# Designing a minibinder for a Salibacter STAS/SEC14 protein

A proline sits at the start of a helix on this target, a STAS/SEC14 domain-containing protein from Salibacter. Nonpolar side chains follow it along the helix, with charged residues on the flanks. The binder is a 74-residue miniprotein that meets this surface with its opening loop and first two helices.

Target, possibly one domain of the protein: MPAKFEIFPKDEFILEVFDGKVFFNDIIEVTQKIWSHPDYDAEFDGISDLSKADVKLSRDEMNQFIKAIEESQKRVSGKLAIIASKPLATAFAILFEKKVKFNPGVKVFTTHDGAIHYLGKDSSFLKRIYNEFESK

Starting binder: MDFTIEEIIDIDLEQVVAEIYGYEEDGDKLIKRYAKELIKELEEDGVKADYDTLLKMFEERLEAYKKNGYRFRR

Modelled complex:
């Protein structure tokens, strides 16, 4: 499973982590699982961590994902930080950022520190969230 | 992959520039790292590329952004 997630309701936060080769179906499936999760809340902030991902999407597949988001009528109204540090993952993250119509929106960062500052969190928050995520 | 090398570099440069102006990151260090990672990604797709060539492509684009700095906001 190249994609895992956890929702932290008490922190009003969603963490999604990709590791290894990530295909279109992987992104669709994890997104559907998040949106159908009983703890999901569109107002939660979140991180989508692609730092270890080898993204294997085409541009057409990215556009299909964007269209699926639009047709779902699901909206992300919290802040979403995408972390991408590899060229292909960065390129796809930027294209997603430009095309998705979330409010207040998506922002791409090459480091966890950049993402933390955008989200208004600190390093202790991030360390705890990742430790709890990894303990499962 | 359905991106050309030039498309990947152009898109990634937008993020490099955002990091420079938003976080005062060392742009030269970032493009060197990205050129190294791009070589690895291209080799996985069976595409042969030269590091110095890719780095020069990044450097030329970064210099162009610096000359037009106030217009690079996203």
């Amino acid at each position: 499973m190249p994609a895992k997630f956890e929702i932290f309701p008490k922190d009003e936060f969603i963490l999604e982590v990709f590791d290894g080769k990530v295909f279109f179906n992987d992104i669709i499936e994890v997104t559907q699982k998040i949106w159908s999760h009983p703890d999901y809340d569109a107002e939660f902030d979140g991180i989508s961590d692609l730092s270890k991902a080898d993204v294997k999407l085409s541009r057409d597949e990215m556009n299909q994902f964007i269209k699926a988001i639009e047709e779902s009528q699901k909206r992300v109204s919290g802040k979403l930080a995408i972390i991408a540090s590899k060229p292909l993952a960065t390129a796809f993250a930027i294209l997603f950022e430009k095309k998705v119509k979330f409010n207040p929106g998506v922002k791409v960062f090459t480091t966890h520190d950049g993402a933390i500052h955008y989200l208004g969190k600190d390093s202790s928050f991030l360390k705890r969230i990742y430790n709890e995520f990894e303990s499962k | 992959m359905d991106f050309t090398i030039e498309e990947i570099i152009d898109i990634d440069l937008e993020q490099v520039v955002a990091e420079i102006y938003g976080y005062e990151e060392d742009g030269d260090k970032l493009i060197k790292r990205y050129a190294k990672e791009l070589i690895k990604e291209l080799e996985e797709d069976g595409v042969k590329a030269d590091y110095d060539t890719l780095l020069k492509m990044f450097e030329e684009r970064l210099e162009a952004y610096k000359k037009n700095g106030y217009r690079f906001r996203r």

All structures and outcomes here are computed predictions of the interface, and none is measured. Each candidate carries swaps in the binder and is compared with the baseline, the best design so far.

## Glu44 to Phe

What does an aromatic ring do in the binder's second helix?

Result: The swap is predicted to be damaging. Phe44 touches target Lys21 and Lys56 and removes a like-charge approach to Asp54, but gives up the salt bridge to Lys56. That bridge seems the more valuable contact.

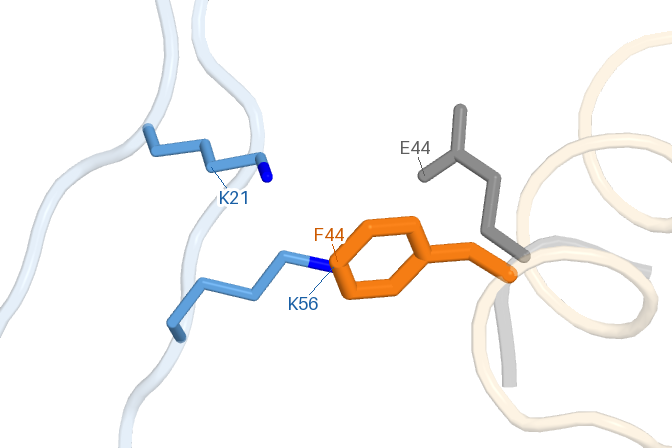
Glu44 to Phe near Lys21 and Lys56, with the old side chain gray, the new one orange and target residues blue. Each close-up shows one of several predicted models, with close polar atoms joined by dashes; the text goes by what most predictions agree on, which may be fewer bonds.

## Leu13 to Phe, Glu14 to Gln, Gln15 to Glu, Ile39 to Leu

How do three neighboring swaps in the first helix fare with one in the second?

Result: The modelled interaction gets much weaker, with no reliable binding arrangement. Glu14 had paired with target Lys98, and Gln15 had hydrogen-bonded to the Val108 backbone. Positions 13 and 39 had no steady contact. Altered charges may matter, but no single swap can be blamed.

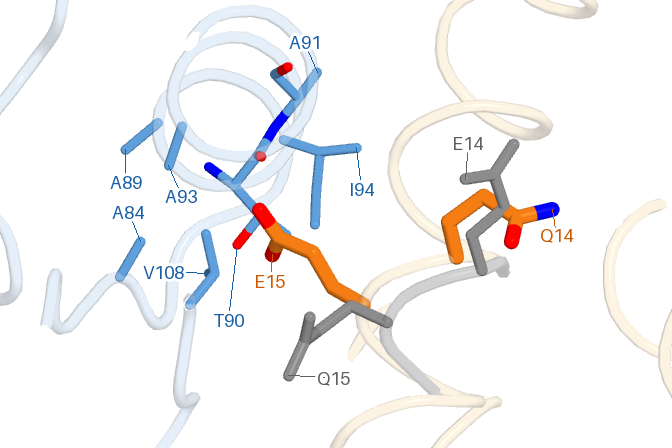
Gln15 to Glu and Glu14 to Gln, overlaid on the earlier pose near target Thr90, Ile94 and Val108.

## Glu41 to Asp

What if this second-helix acid is one carbon shorter?

Result: The modelled interaction weakens. Asp41 still touches target Leu88, but loses the hydrogen bond to its backbone and the contact with Pro87. It also lies near the like-charged Asp54. Reach appears to matter.

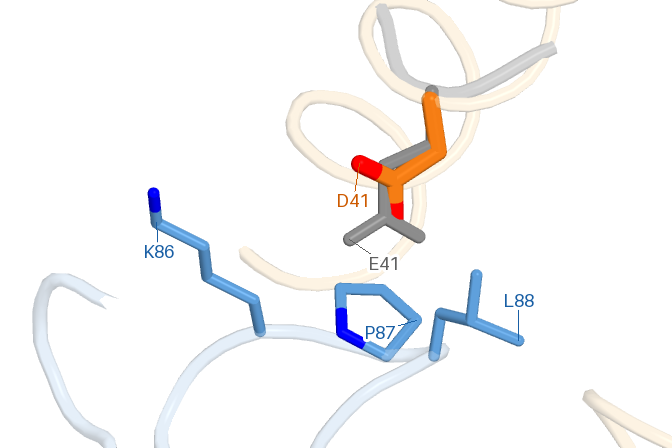
Glu41 to Asp beside target Lys86, Pro87 and Leu88.

## Glu7 to Arg

What follows a charge reversal in the first helix?

Result: It is predicted to be severely damaging, and the binder's placement becomes uncertain. Glu7 had formed a salt bridge with target Arg59, which another arginine would probably repel.

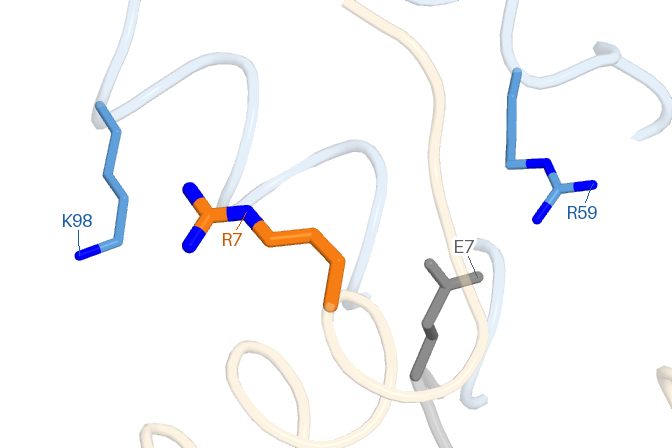
Glu7 to Arg with target Arg59 and Lys98.

## Glu7 to Ile

How does a nonpolar residue fare there?

Result: The modelled interaction is again far weaker, without a dependable pose. Isoleucine brings no repelling charge, so losing the acidic partner of target Arg59 plausibly explains both outcomes.

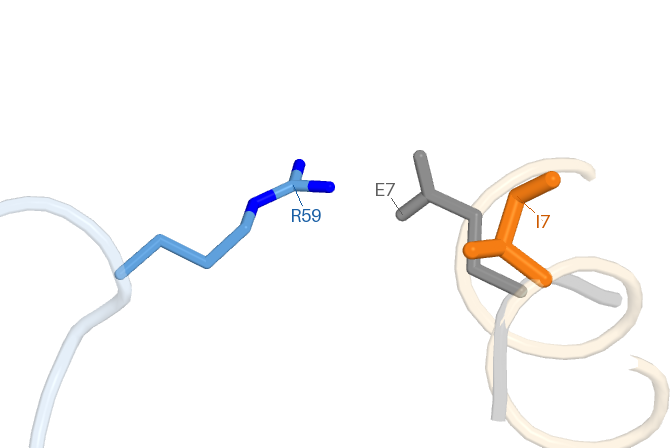
Glu7 to Ile, overlaid on the earlier pose beside target Arg59.

## Ala18 to Arg

What does a long, positive side chain do further along the first helix?

Result: The swap is predicted to be advantageous and enters the baseline. Ala18 had no steady contact, whereas Arg18 reaches target Glu97 in a salt bridge. This apparently outweighs binder Tyr23 leaving target His117 and binder Glu41 nearing target Asp54.

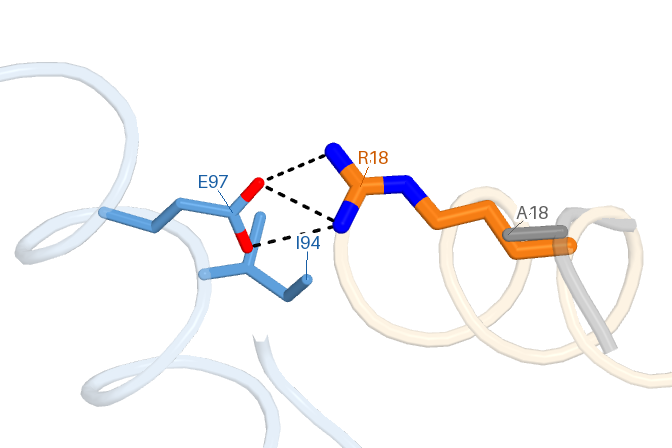
Ala18 to Arg beside target Ile94 and Glu97.

## Tyr34 to Thr

What happens with a smaller hydroxyl-bearing residue in the second helix?

Result: Predicted damage is heavy, and no trustworthy pose emerges. Tyr34 had rested against target Ser85, Pro87 and Thr90, hydrogen-bonding to the last. Threonine is probably too short to cover that surface.

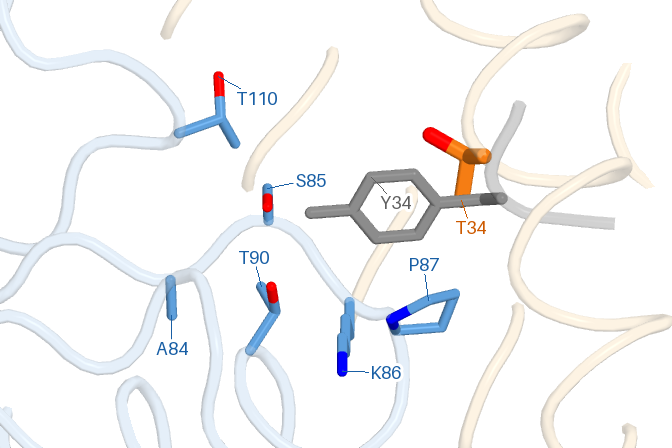
Tyr34 to Thr near target Ser85, Pro87 and Thr90.

## Phe3 to Leu, Gln15 to Met, Glu19 to Leu, Ala49 to Thr

How do two loop swaps combine with two nonpolar replacements in the first helix?

Result: The modelled interaction gets stronger, and all four join the baseline. Leu3 keeps the contacts with target Arg59, Phe92 and Leu95. Met15 drops the hydrogen bond to Val108 but lies against Thr90, Ile94, Val108 and now Thr110. Leu19 touches Thr110 without the former hydrogen bonds, while Thr49 makes no steady contact.

Elsewhere, binder Ile8, Asp12 and Tyr23 lose some packing. Nonpolar contact may suit the patch around target Val108, though the credit belongs to the group.

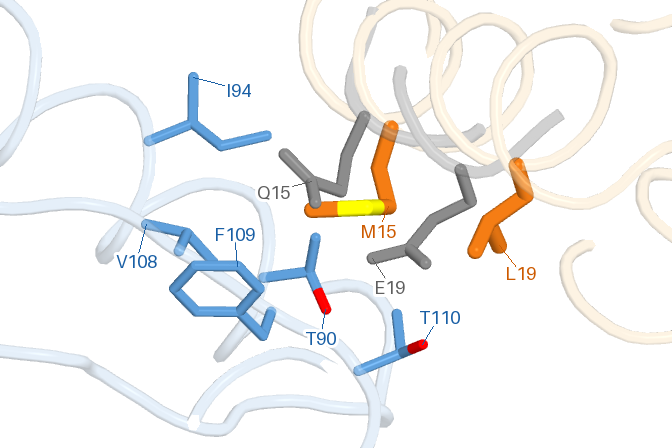
Gln15 to Met and Glu19 to Leu near target Ile94, Val108 and Thr110.

## Leu3 to Phe, Arg18 to Lys, Tyr23 to Phe, Glu37 to Gln

What comes of four conservative swaps across the loop and both helices?

Result: Together they are predicted to be very damaging. Lys18 loses the bridge to target Glu97 and only grazes Val108. Phe3 misses Phe92, Phe23 has no steady contact, and Gln37 still touches Pro87. The lost bridge is a likely contributor, although it is not isolated.

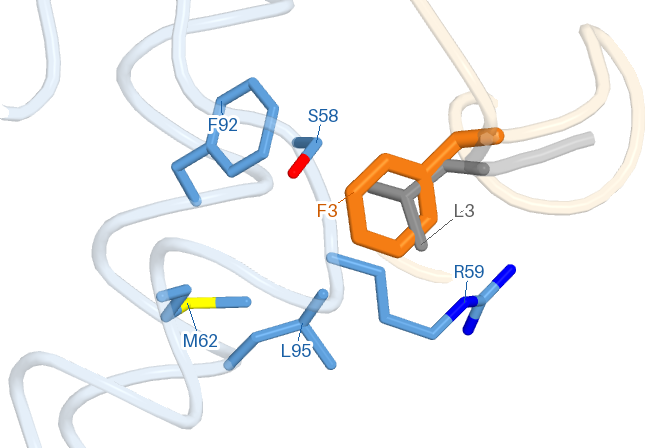
Leu3 to Phe near target Arg59, Phe92 and Leu95.

## Asp2 to Pro, Glu14 to Trp, Tyr34 to Met, Glu44 to Ser

What if three acids and a tyrosine change together?

Result: Modelled binding falls sharply, leaving the pose unresolved. Asp2, in the opening loop, had hydrogen-bonded to the backbone of target Arg59. Glu14 and Glu44 had paired with Lys98 and Lys56, and Tyr34 had touched Pro87. The replacements cannot form those salt bridges, but individual costs are unknown.

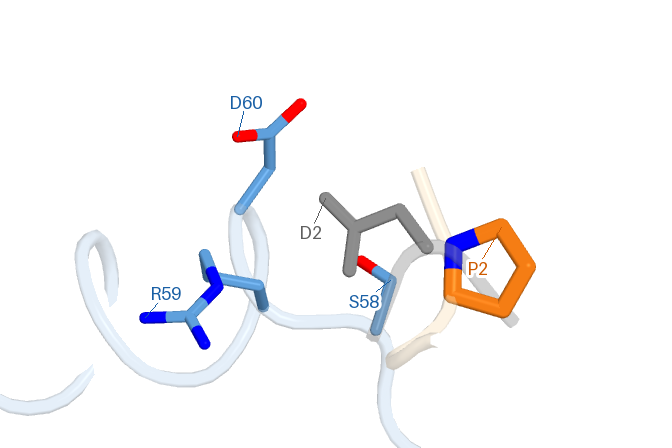
Asp2 to Pro beside target Ser58, Arg59 and Asp60.

## Leu38 to Pro

What does proline do within the second helix?

Result: The modelled interaction becomes far weaker, with no settled placement. Leu38 had nestled against target Pro87 and Leu88. Proline has less reach and no backbone NH, so it may disturb both packing and helix.

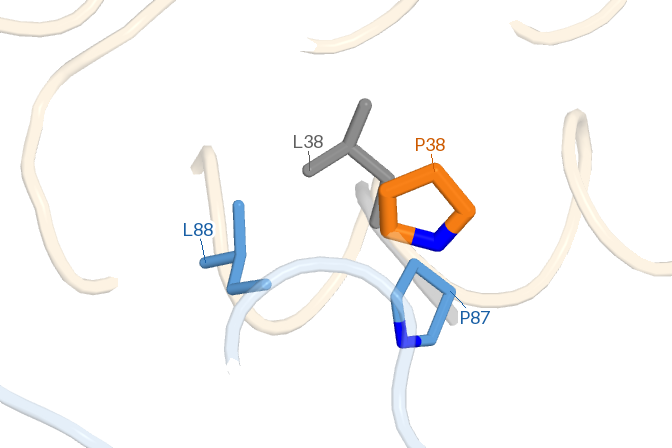
Leu38 to Pro beside target Pro87 and Leu88.

## Asp12 to Thr, Tyr23 to Glu, Tyr34 to Trp, Glu41 to Asp

How does this set, spanning both helices, compare?

Result: The prediction is of major damage. Thr12 and Asp41 lose hydrogen bonds to the backbones of target Ala91 and Leu88, respectively. Trp34 adds contact with Thr90, while Glu23 only brushes Thr110 and Thr111. Binder Glu14 also nears the like-charged target Glu97, and binder Leu3 leaves Leu95. The lost hydrogen bonds may explain part of the decline.

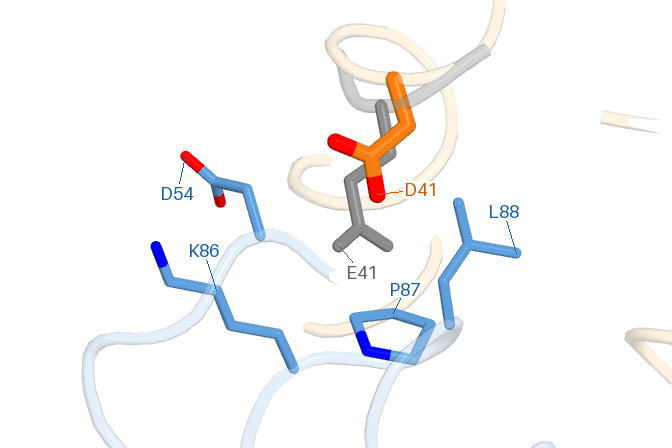
Glu41 to Asp near target Asp54, Pro87 and Leu88.

## Tyr34 to Asn

How does a small amide serve in place of the ring?

Result: The modelled interaction weakens greatly. Asn34 still touches target Pro87, and binder Glu41 gains packing, but binder Asp12 loses its hydrogen bond to target Ala91. Tyrosine may help seat the neighboring helix, since its direct contact alone does not explain the drop.

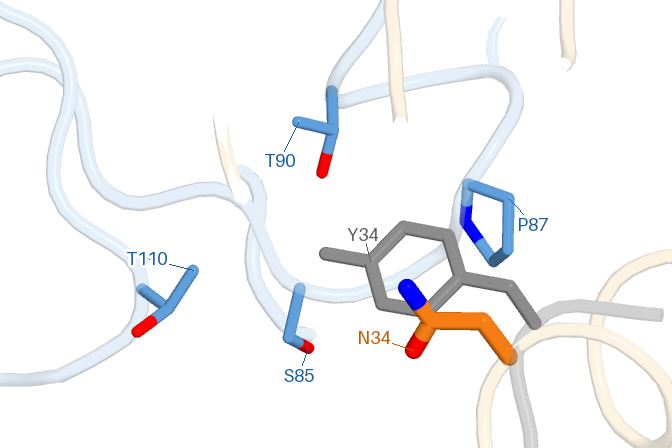
Tyr34 to Asn near target Ser85, Pro87 and Thr90.

## Ile11 to Leu

What does moving a methyl branch do in the first helix?

Result: Leucine is predicted to be advantageous and is carried forward. It meets the same target residues, Ala91, Ile94 and Leu95. Binder Glu14 gains packing on Lys98 and binder Met15 trades Ile94 for Phe109, while binder Leu3 leaves Leu95. A subtly better fit is plausible, though these contacts do not establish it.

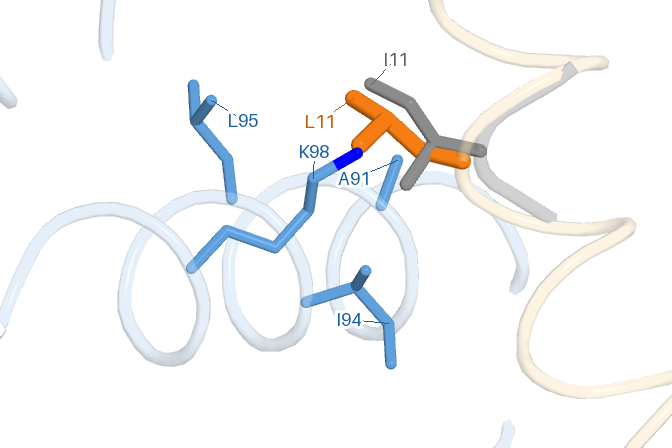
Ile11 to Leu beside target Ala91, Ile94 and Leu95.

## Asp12 to Thr

What does this first-helix swap do alone?

Result: The modelled interaction gets weaker. Thr12 hydrogen-bonds to the backbone of target Pro87 but gives up the bond to Ala91. Aspartate probably suits this spot because backbone NH groups in a helix's first turns can be free to bind a carboxylate.

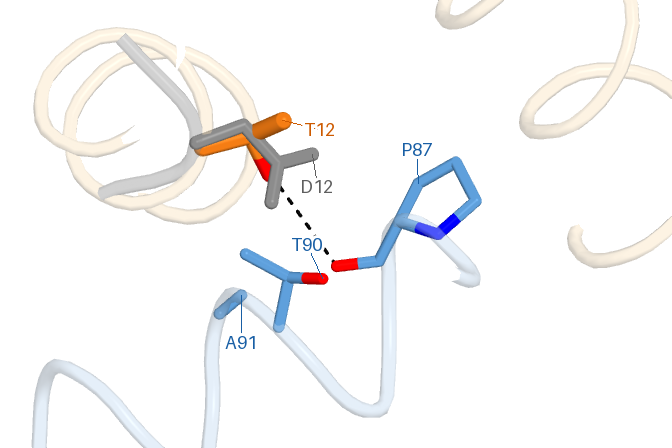
Asp12 to Thr near target Pro87, Thr90 and Ala91.

## Leu3 to Tyr, Arg18 to Ile, Glu41 to Asp, Arg73 to Tyr

How do tyrosines in both terminal loops combine with a swap in each helix?

Result: The combination is predicted to be highly damaging. Tyr3 adds contacts with target Ser58 and Leu95, and Tyr73 makes no steady contact. Ile18 loses the Glu97 bridge, although binder Arg74 picks it up. Asp41 loses the hydrogen bond to Leu88, and binder Leu38 leaves that residue too. The added contacts seem unable to offset these losses.

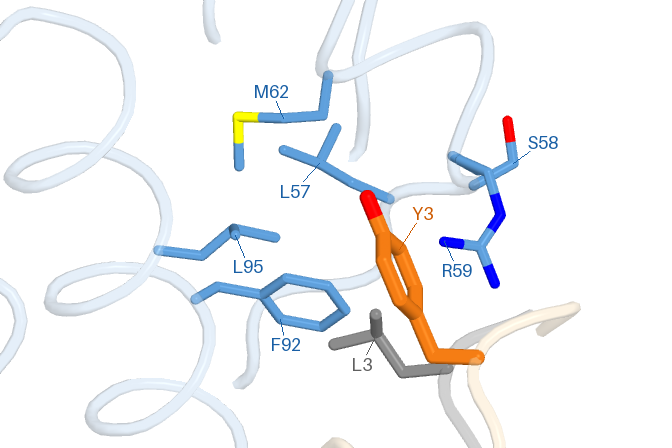
Leu3 to Tyr near target Arg59, Phe92 and Leu95.

## What the predictions favor

The best design comes from the Ile11 to Leu candidate and also carries Leu3, Met15, Arg18, Leu19 and Thr49. Its modelled interaction is far stronger than the starting binder's, and its interface is confidently predicted.

Final binder: MDLTIEEIIDLDLEMVVRLIYGYEEDGDKLIKRYAKELIKELEEDGVKTDYDTLLKMFEERLEAYKKNGYRFRR

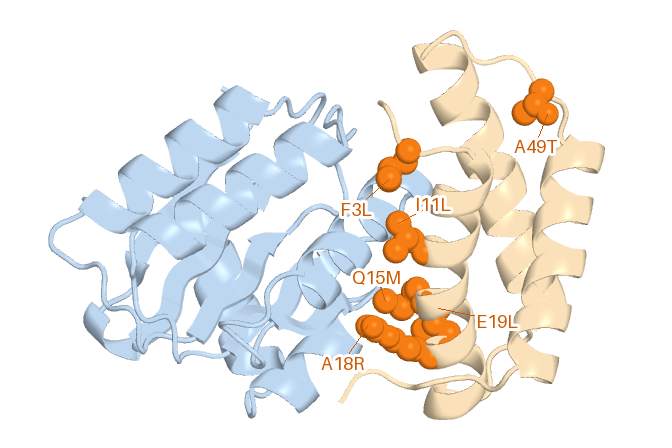
The final complex, with the target pale blue, the binder pale orange and side chains that differ from the start as orange spheres.

The predictions favor a nonpolar center. Binder Leu11 covers target Ala91, Ile94 and Leu95, while Tyr34 and Leu38 sit against Pro87. Met15 near Val108 and Leu3 near Phe92 also belong to this surface, though they arrived as part of a group.

Around that center, the models prefer acids at binder positions 12 and 41, aspartate for the backbone of target Ala91 and glutamate for that of Leu88. They also favor complementary charges: binder Glu7 for Arg59, Arg18 for Glu97 and, less directly tested, Glu14 for Lys98. Target Lys56 keeps an acidic partner, initially binder Glu44 and finally Asp45.

The predictions argue against removing the charge at binder position 7, shortening Glu41, replacing Asp12 with threonine or Glu44 with phenylalanine, shrinking Tyr34, and putting proline at position 38.